Engineer: The target is Phloem protein 2 from Pentapetalae: MAELLNVCWLDVHGRFDMSKLSLGMTYEVAFVILIRSSGYGWQIPVNFRLTLSDGTKQEHKENLMEKPRGDWIEIKAGELSTSKHKEGEMEVYMFEHGGHWKSGLVLKGVLIRPKN

The starting minibinder is: MEIKYSARVEFRDGIPVFVLTILIETNLGTIEFDLYPPLPPKYLDKADNITDEDLQEIMEYQYKIN

Analyst: All structures and binding effects here are computed, not measured.

Engineer: What comes of tyrosine in place of the binder's Phe33, leucine in place of Gln62 and isoleucine in place of Tyr63?

Analyst: The mutant is predicted to bind more weakly. Phe33 originally sits among target Val12, Leu107 and Val110, and Tyr63 against target Leu4 and Val7. Disturbing either hydrophobic patch could hurt, but the mutant cannot be placed reliably.

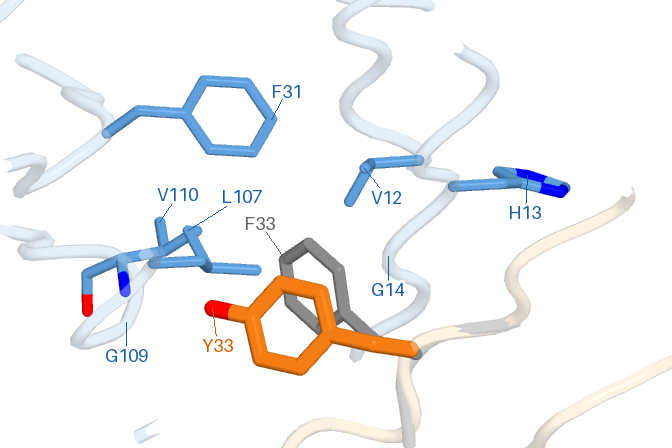
Tyrosine (orange) in place of binder Phe33 (gray), with target residues including Val12, Leu107 and Val110 in blue. The close-ups each come from a single predicted structure, whose polar contacts are dashed; the discussion ignores those that don't recur across predictions.

Engineer: And phenylalanine in place of both Val17 and Leu35, with arginine in place of Lys64?

Analyst: Predicted binding is about unchanged. Arg64 adds a salt bridge to target Glu3 but approaches the target's like-charged Arg36. Phe35 adds packing against target Ala2, while Phe17 makes no lasting contact.

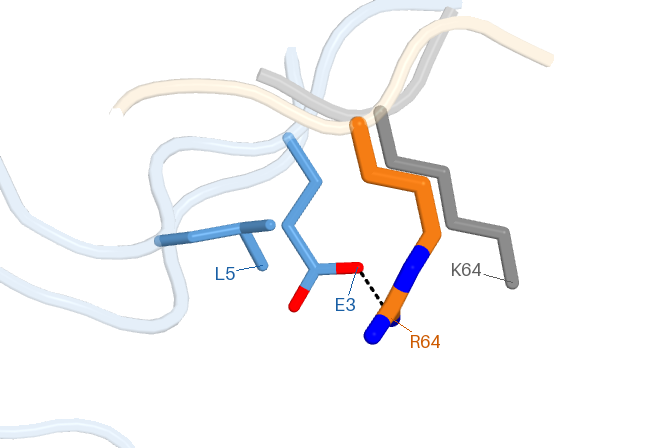
Arginine in place of Lys64, with target Glu3 and Leu5.

Engineer: What about valine in place of Asn27, phenylalanine in place of Leu28 and tyrosine in place of Pro38?

Analyst: The calculation has no real preference. In the binder's loop, Phe28 reaches target Phe16, Leu21 and Tyr27, while Val27 gives up a hydrogen bond to target Ile112. Residue 38 shifts from target Trp9 to Cys8. Gains and losses may cancel.

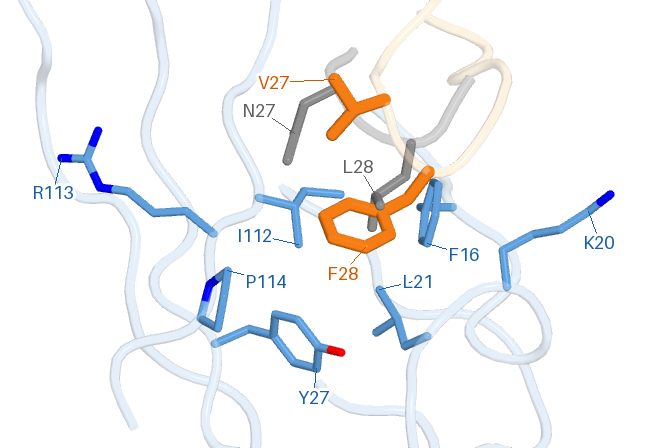
Phenylalanine in place of Leu28 and valine in place of Asn27, with target Phe16 and Ile112.

Engineer: Phenylalanine in place of Leu28 again, with serine in place of Asp34 and methionine in place of Asn66?

Analyst: The calculation disfavors it. Serine cannot keep Asp34's salt bridge to target Arg15, a possible cost, though the modelled complex is too uncertain to tell.

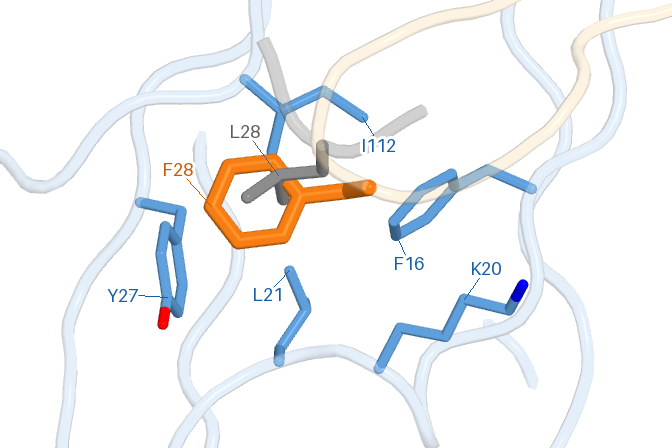
Phenylalanine in place of Leu28, with target Phe16, Leu21 and Ile112.

Engineer: How about glutamine in place of Glu32 and glutamate in place of Pro37?

Analyst: This mutant is predicted to bind far more tightly and becomes the running best. Pro37, in the third strand, has no stable contact, whereas Glu37 lies against target Val7 and Cys8 and hydrogen-bonds to the backbone of Cys8 and Trp9. A carboxylate suits a loop's exposed backbone amides. Residue 32 only grazes the target either way, so Glu37 is the likelier cause, though the swaps are not separated.

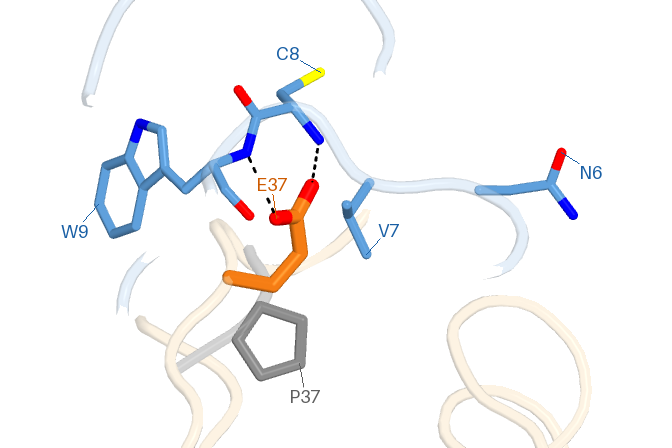
Glutamate in place of Pro37, with target Val7, Cys8 and Trp9.

Engineer: From there, glutamine in place of Glu37 and arginine in place of Gln62?

Analyst: Predicted binding weakens. Gln37 keeps the hydrogen bond to target Trp9 but loses Cys8, suggesting a neutral amide suits this loop less. Arg62 trades target Val7 for Trp101, and neighboring binder Tyr61 lets go of target Asn6.

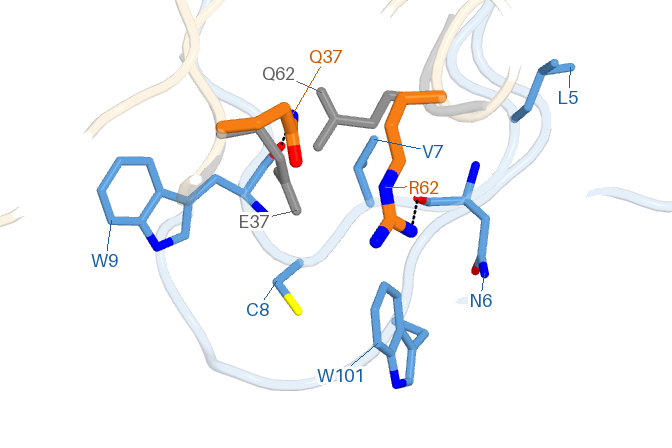
Arginine in place of Gln62 and glutamine in place of Glu37, with target Val7, Trp9 and Trp101.

Engineer: Tryptophan in place of Leu28 and phenylalanine in place of Ile65?

Analyst: The pair is disfavored by the calculation. Trp28 adds target Phe16 to its Ile112 contact, and residue 65 stays against target Ala2. These contacts don't explain the decline.

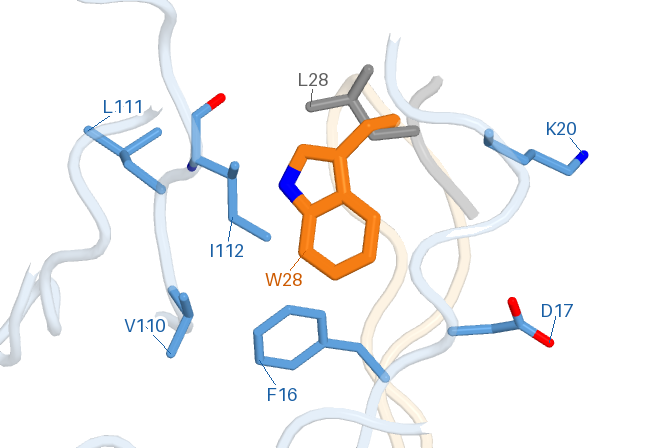
Tryptophan in place of Leu28, with target Phe16 and Ile112.

Engineer: What of lysine in place of Ile22, valine in place of Pro38 and arginine in place of Glu60?

Analyst: It is predicted to bind more weakly. Lys22 meets target Met1, Val38 adds target Cys8 to Trp9, and residue 60 still just brushes target Leu5. The added positive charge might be unwelcome, but the contacts show no clear cause.

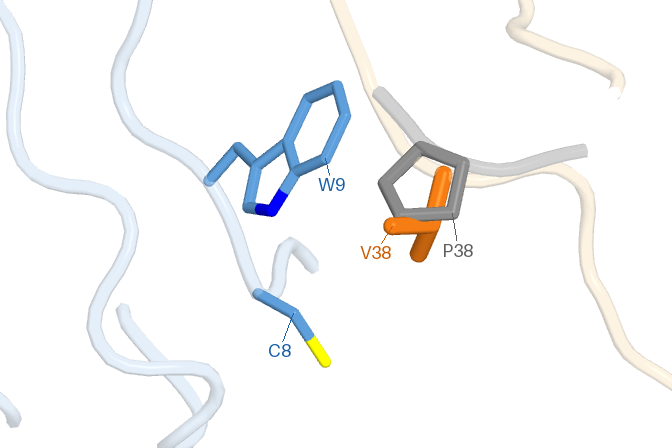
Valine in place of Pro38, with target Cys8 and Trp9.

Engineer: Histidine in place of Arg12, asparagine in place of Pro38 and valine in place of Asn66?

Analyst: The calculation disfavors this mutant too, for no evident reason. Residue 38 still touches target Trp9, residue 66 keeps its backbone pairing with target Met1, and residue 12 has no consistent partner before or after.

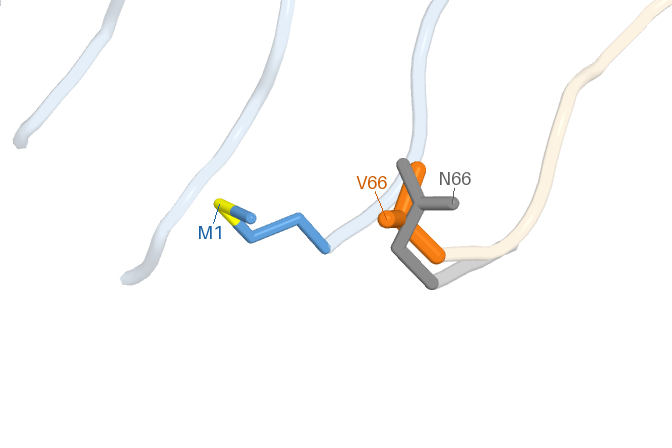
Valine in place of Asn66, with target Met1.

Engineer: And phenylalanine in place of Glu37 with arginine in place of Tyr61?

Analyst: Much weaker binding is predicted. Phe37 touches target Trp9, but its ring cannot make glutamate's hydrogen bonds. In the binder's helix, Arg61 loses Tyr61's packing and backbone hydrogen bond with target Asn6. Both swaps appear to loosen the same target loop.

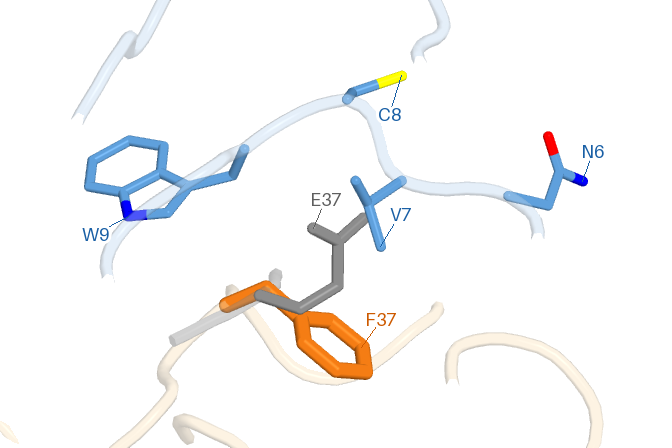
Phenylalanine in place of Glu37, with target Cys8 and Trp9.

Engineer: What about threonine in place of Tyr5, aspartate in place of Asn27 and arginine in place of Lys64?

Analyst: The calculation favors it, and all three swaps enter the running best. Residues 5 and 27 have no persistent target contact before or after. Arg64 keeps its backbone pairing with target Glu3 and adds the salt bridge, despite target Arg36 nearby. That plausibly helps, although the same swap brought no net gain alongside Phe17 and Phe35.

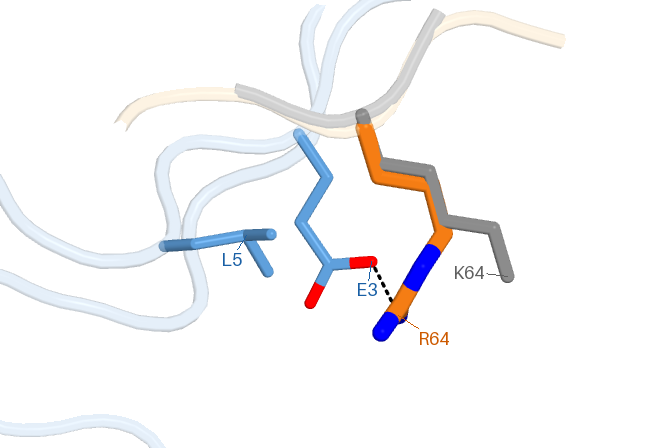
Arginine in place of Lys64, with target Glu3 and Leu5.

Engineer: Now phenylalanine in place of both Val17 and Leu35, with valine in place of Ile50?

Analyst: This is predicted to bind far more weakly. Phe35 spreads from target Val12 to Ala2, Leu4 and Leu107, but binder Phe33 loses target Val12 and binder Tyr36 loses target Trp9. Residue 17 stays on Trp9, and residue 50 remains uninvolved. The ring at 35 may displace its neighbors, which could also have masked a benefit from Arg64 earlier.

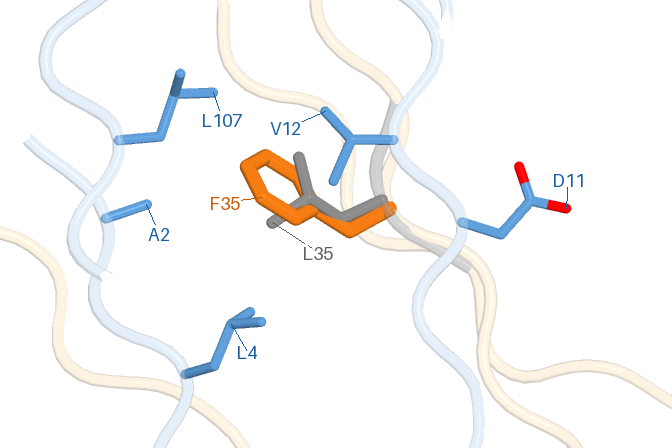
Phenylalanine in place of Leu35, with target Ala2, Leu4, Val12 and Leu107.

Engineer: Alanine in place of Leu35, phenylalanine in place of Tyr61 and lysine in place of Gln62?

Analyst: The calculation strongly disfavors it. Alanine no longer reaches target Val12, and Lys62 keeps its backbone bonds but leaves target Val7. Phe61 preserves the contacts with target Asn6, so lost packing at 35 and 62 seems the likelier cost.

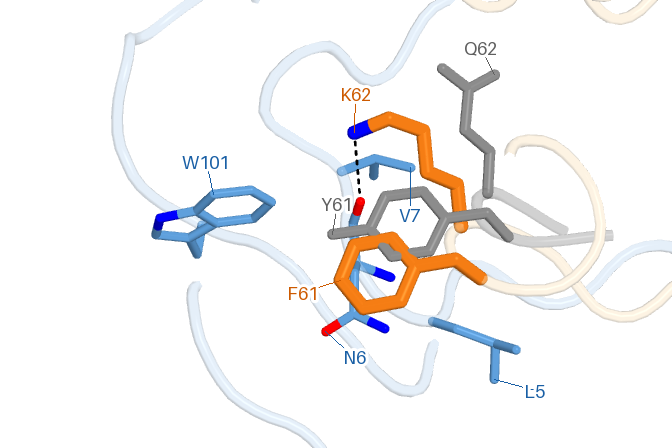
Lysine in place of Gln62 and phenylalanine in place of Tyr61, with target Asn6 and Val7.

Engineer: Isoleucine in place of Leu28, threonine in place of Ile31 and tryptophan in place of Phe33?

Analyst: Predicted binding stays about level, so the running best stands. Trp33 covers more of the target's sheet, adding Phe16, Phe31 and Val92, and binder Thr31 retains target Phe16. Perhaps offsetting that, Ile28 leaves target Phe16, Leu21 and Ile112.

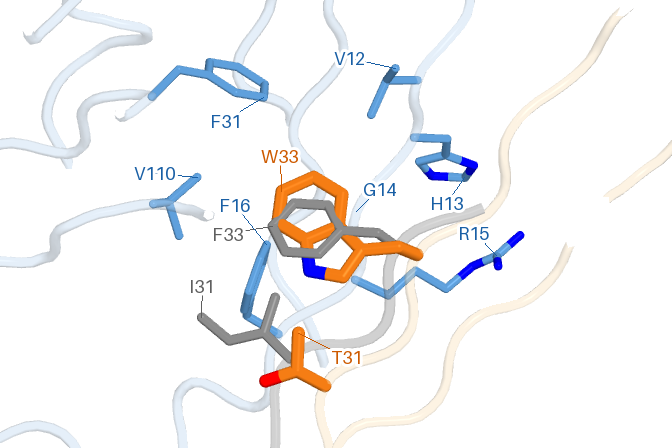
Tryptophan in place of Phe33 and threonine in place of Ile31, with target Val12, Phe16 and Phe31.

Engineer: How about aspartate in place of both Ile22 and Asn66, with arginine in place of Glu37?

Analyst: Binding is predicted to be far weaker. No trustworthy arrangement emerges, so the cause is conjecture: arginine cannot accept hydrogen bonds as Glu37 does, and Asp22 puts a charge at a formerly hydrophobic strand position.

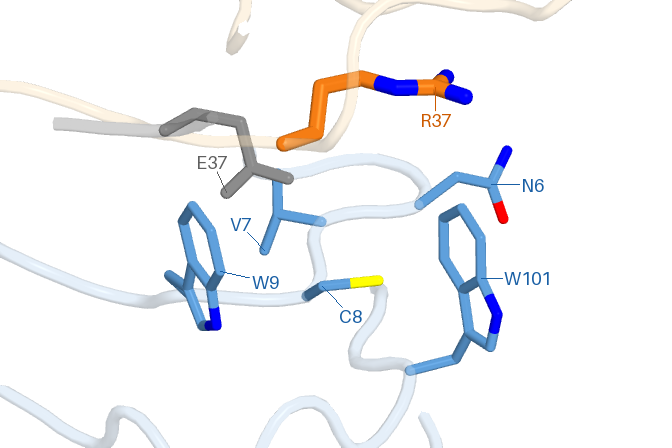
Arginine in place of Glu37, with target Cys8, Trp9 and Trp101.

Engineer: Phenylalanine in place of Leu35 and arginine in place of Tyr61?

Analyst: The mutant is disfavored by the calculation. Phe35 again broadens its packing while binder Phe33 loses target Val12, and Arg61 gives up the hold on target Asn6. Either could contribute.

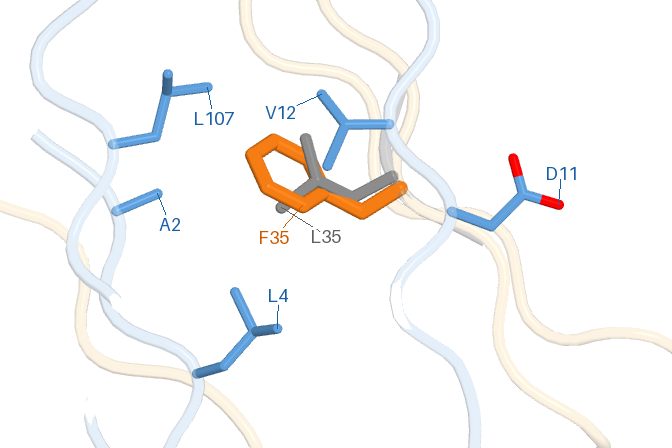
Phenylalanine in place of Leu35, with target Leu4, Val12 and Leu107.

Engineer: What of methionine in place of Leu28 and leucine in place of both Ile31 and Tyr63?

Analyst: It is predicted to bind much more weakly. Leu28 and Ile31 normally share target Phe16, and Tyr63 covers target Leu4 and Val7. The new contacts are unresolved, as in the other mutant lacking Tyr63, hinting that this ring matters.

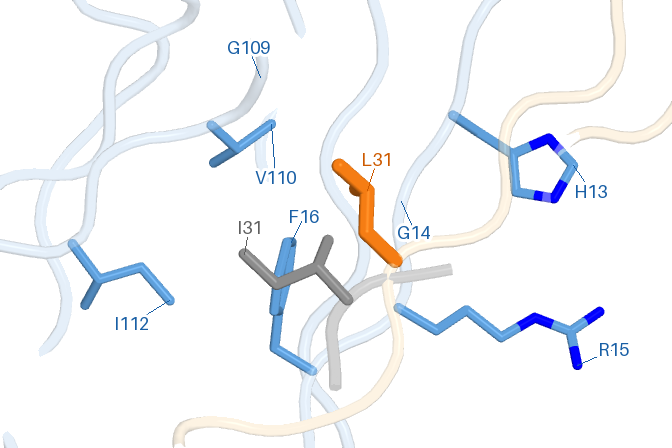
Leucine in place of Ile31, with target Phe16, Val110 and Ile112.

Engineer: And phenylalanine in place of Ile22, isoleucine in place of Phe33 and leucine in place of Gln62?

Analyst: Tighter binding is predicted, making this the running best. Phe22 rests against target Ala2, which isoleucine only skims. Leu62 keeps the backbone bonds to target Leu5 and Asn6 and offers Val7 a nonpolar partner. Ile33 touches less than phenylalanine, retaining target Gly109 and Val110. The hydrophobic fit may improve overall, but no single swap can be credited.

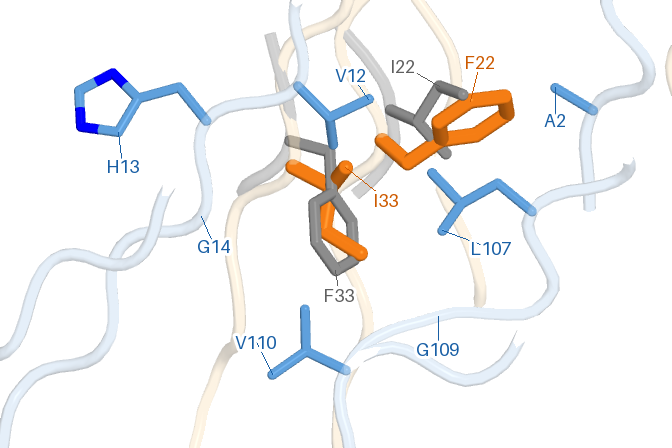
Isoleucine in place of Phe33 and phenylalanine in place of Ile22, with target Ala2, Gly109 and Val110.

Engineer: Proline in place of Leu28, methionine in place of Glu37 and leucine in place of Tyr61?

Analyst: The calculation disfavors it. Met37 lies along target Val7, Cys8 and Trp9 without glutamate's hydrogen bonds, suggesting packing alone is no substitute. Pro28 also loses target Ile112, and Leu61 loses target Asn6.

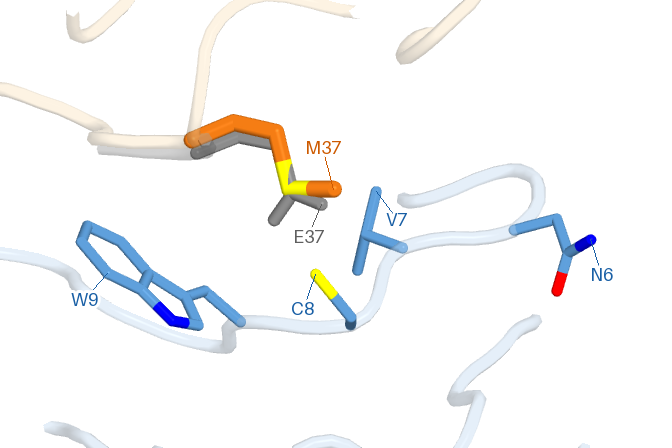
Methionine in place of Glu37, with target Val7, Cys8 and Trp9.

Engineer: Which design is best overall?

Analyst: The one carrying Thr5, Phe22, Asp27, Gln32, Ile33, Glu37, Leu62 and Arg64. It has a confidently modelled interface and is predicted to bind far more tightly than the start: MEIKTSARVEFRDGIPVFVLTFLIETDLGTIQIDLYEPLPPKYLDKADNITDEDLQEIMEYLYRIN

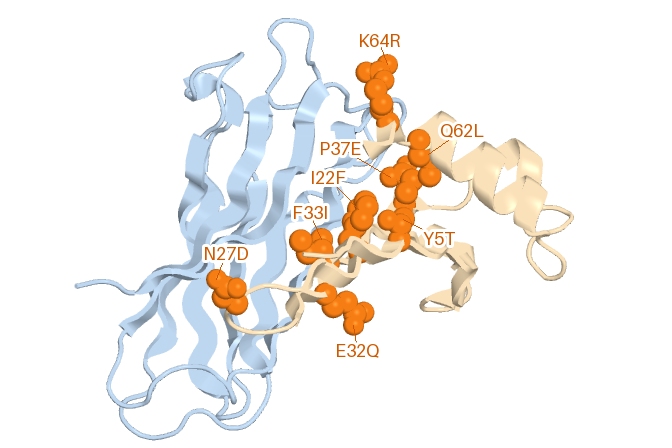
The final complex, with the target pale blue, the binder pale orange and changed side chains as orange spheres.

Engineer: What does this target want from a binder?

Analyst: The predictions favor backbone pairing along two stretches: binder residues 32 to 36 with target Arg15, His13 and Asp11, and binder residues 62 to 66 with the target's N-terminal segment. At the target loop between them, they favor glutamate at 37 for the backbone of Cys8 and Trp9, and an aromatic ring at 61 beside Asn6. Binder Arg12, Asp34 and Arg64 supply salt bridges to target Asp11, Arg15 and Glu3, respectively.

The favored packing is hydrophobic: Phe22 on target Ala2, Leu28 and Ile31 around target Phe16, Ile33 on target Val110, Leu35 on target Val12, and Leu62 and Tyr63 on target Val7. Because the swaps come in groups, these preferences are inferences. The predictions argue against replacing Glu37, removing the rings at 61 or 63, and shrinking or enlarging Leu35, where extra bulk can come with lost contacts nearby.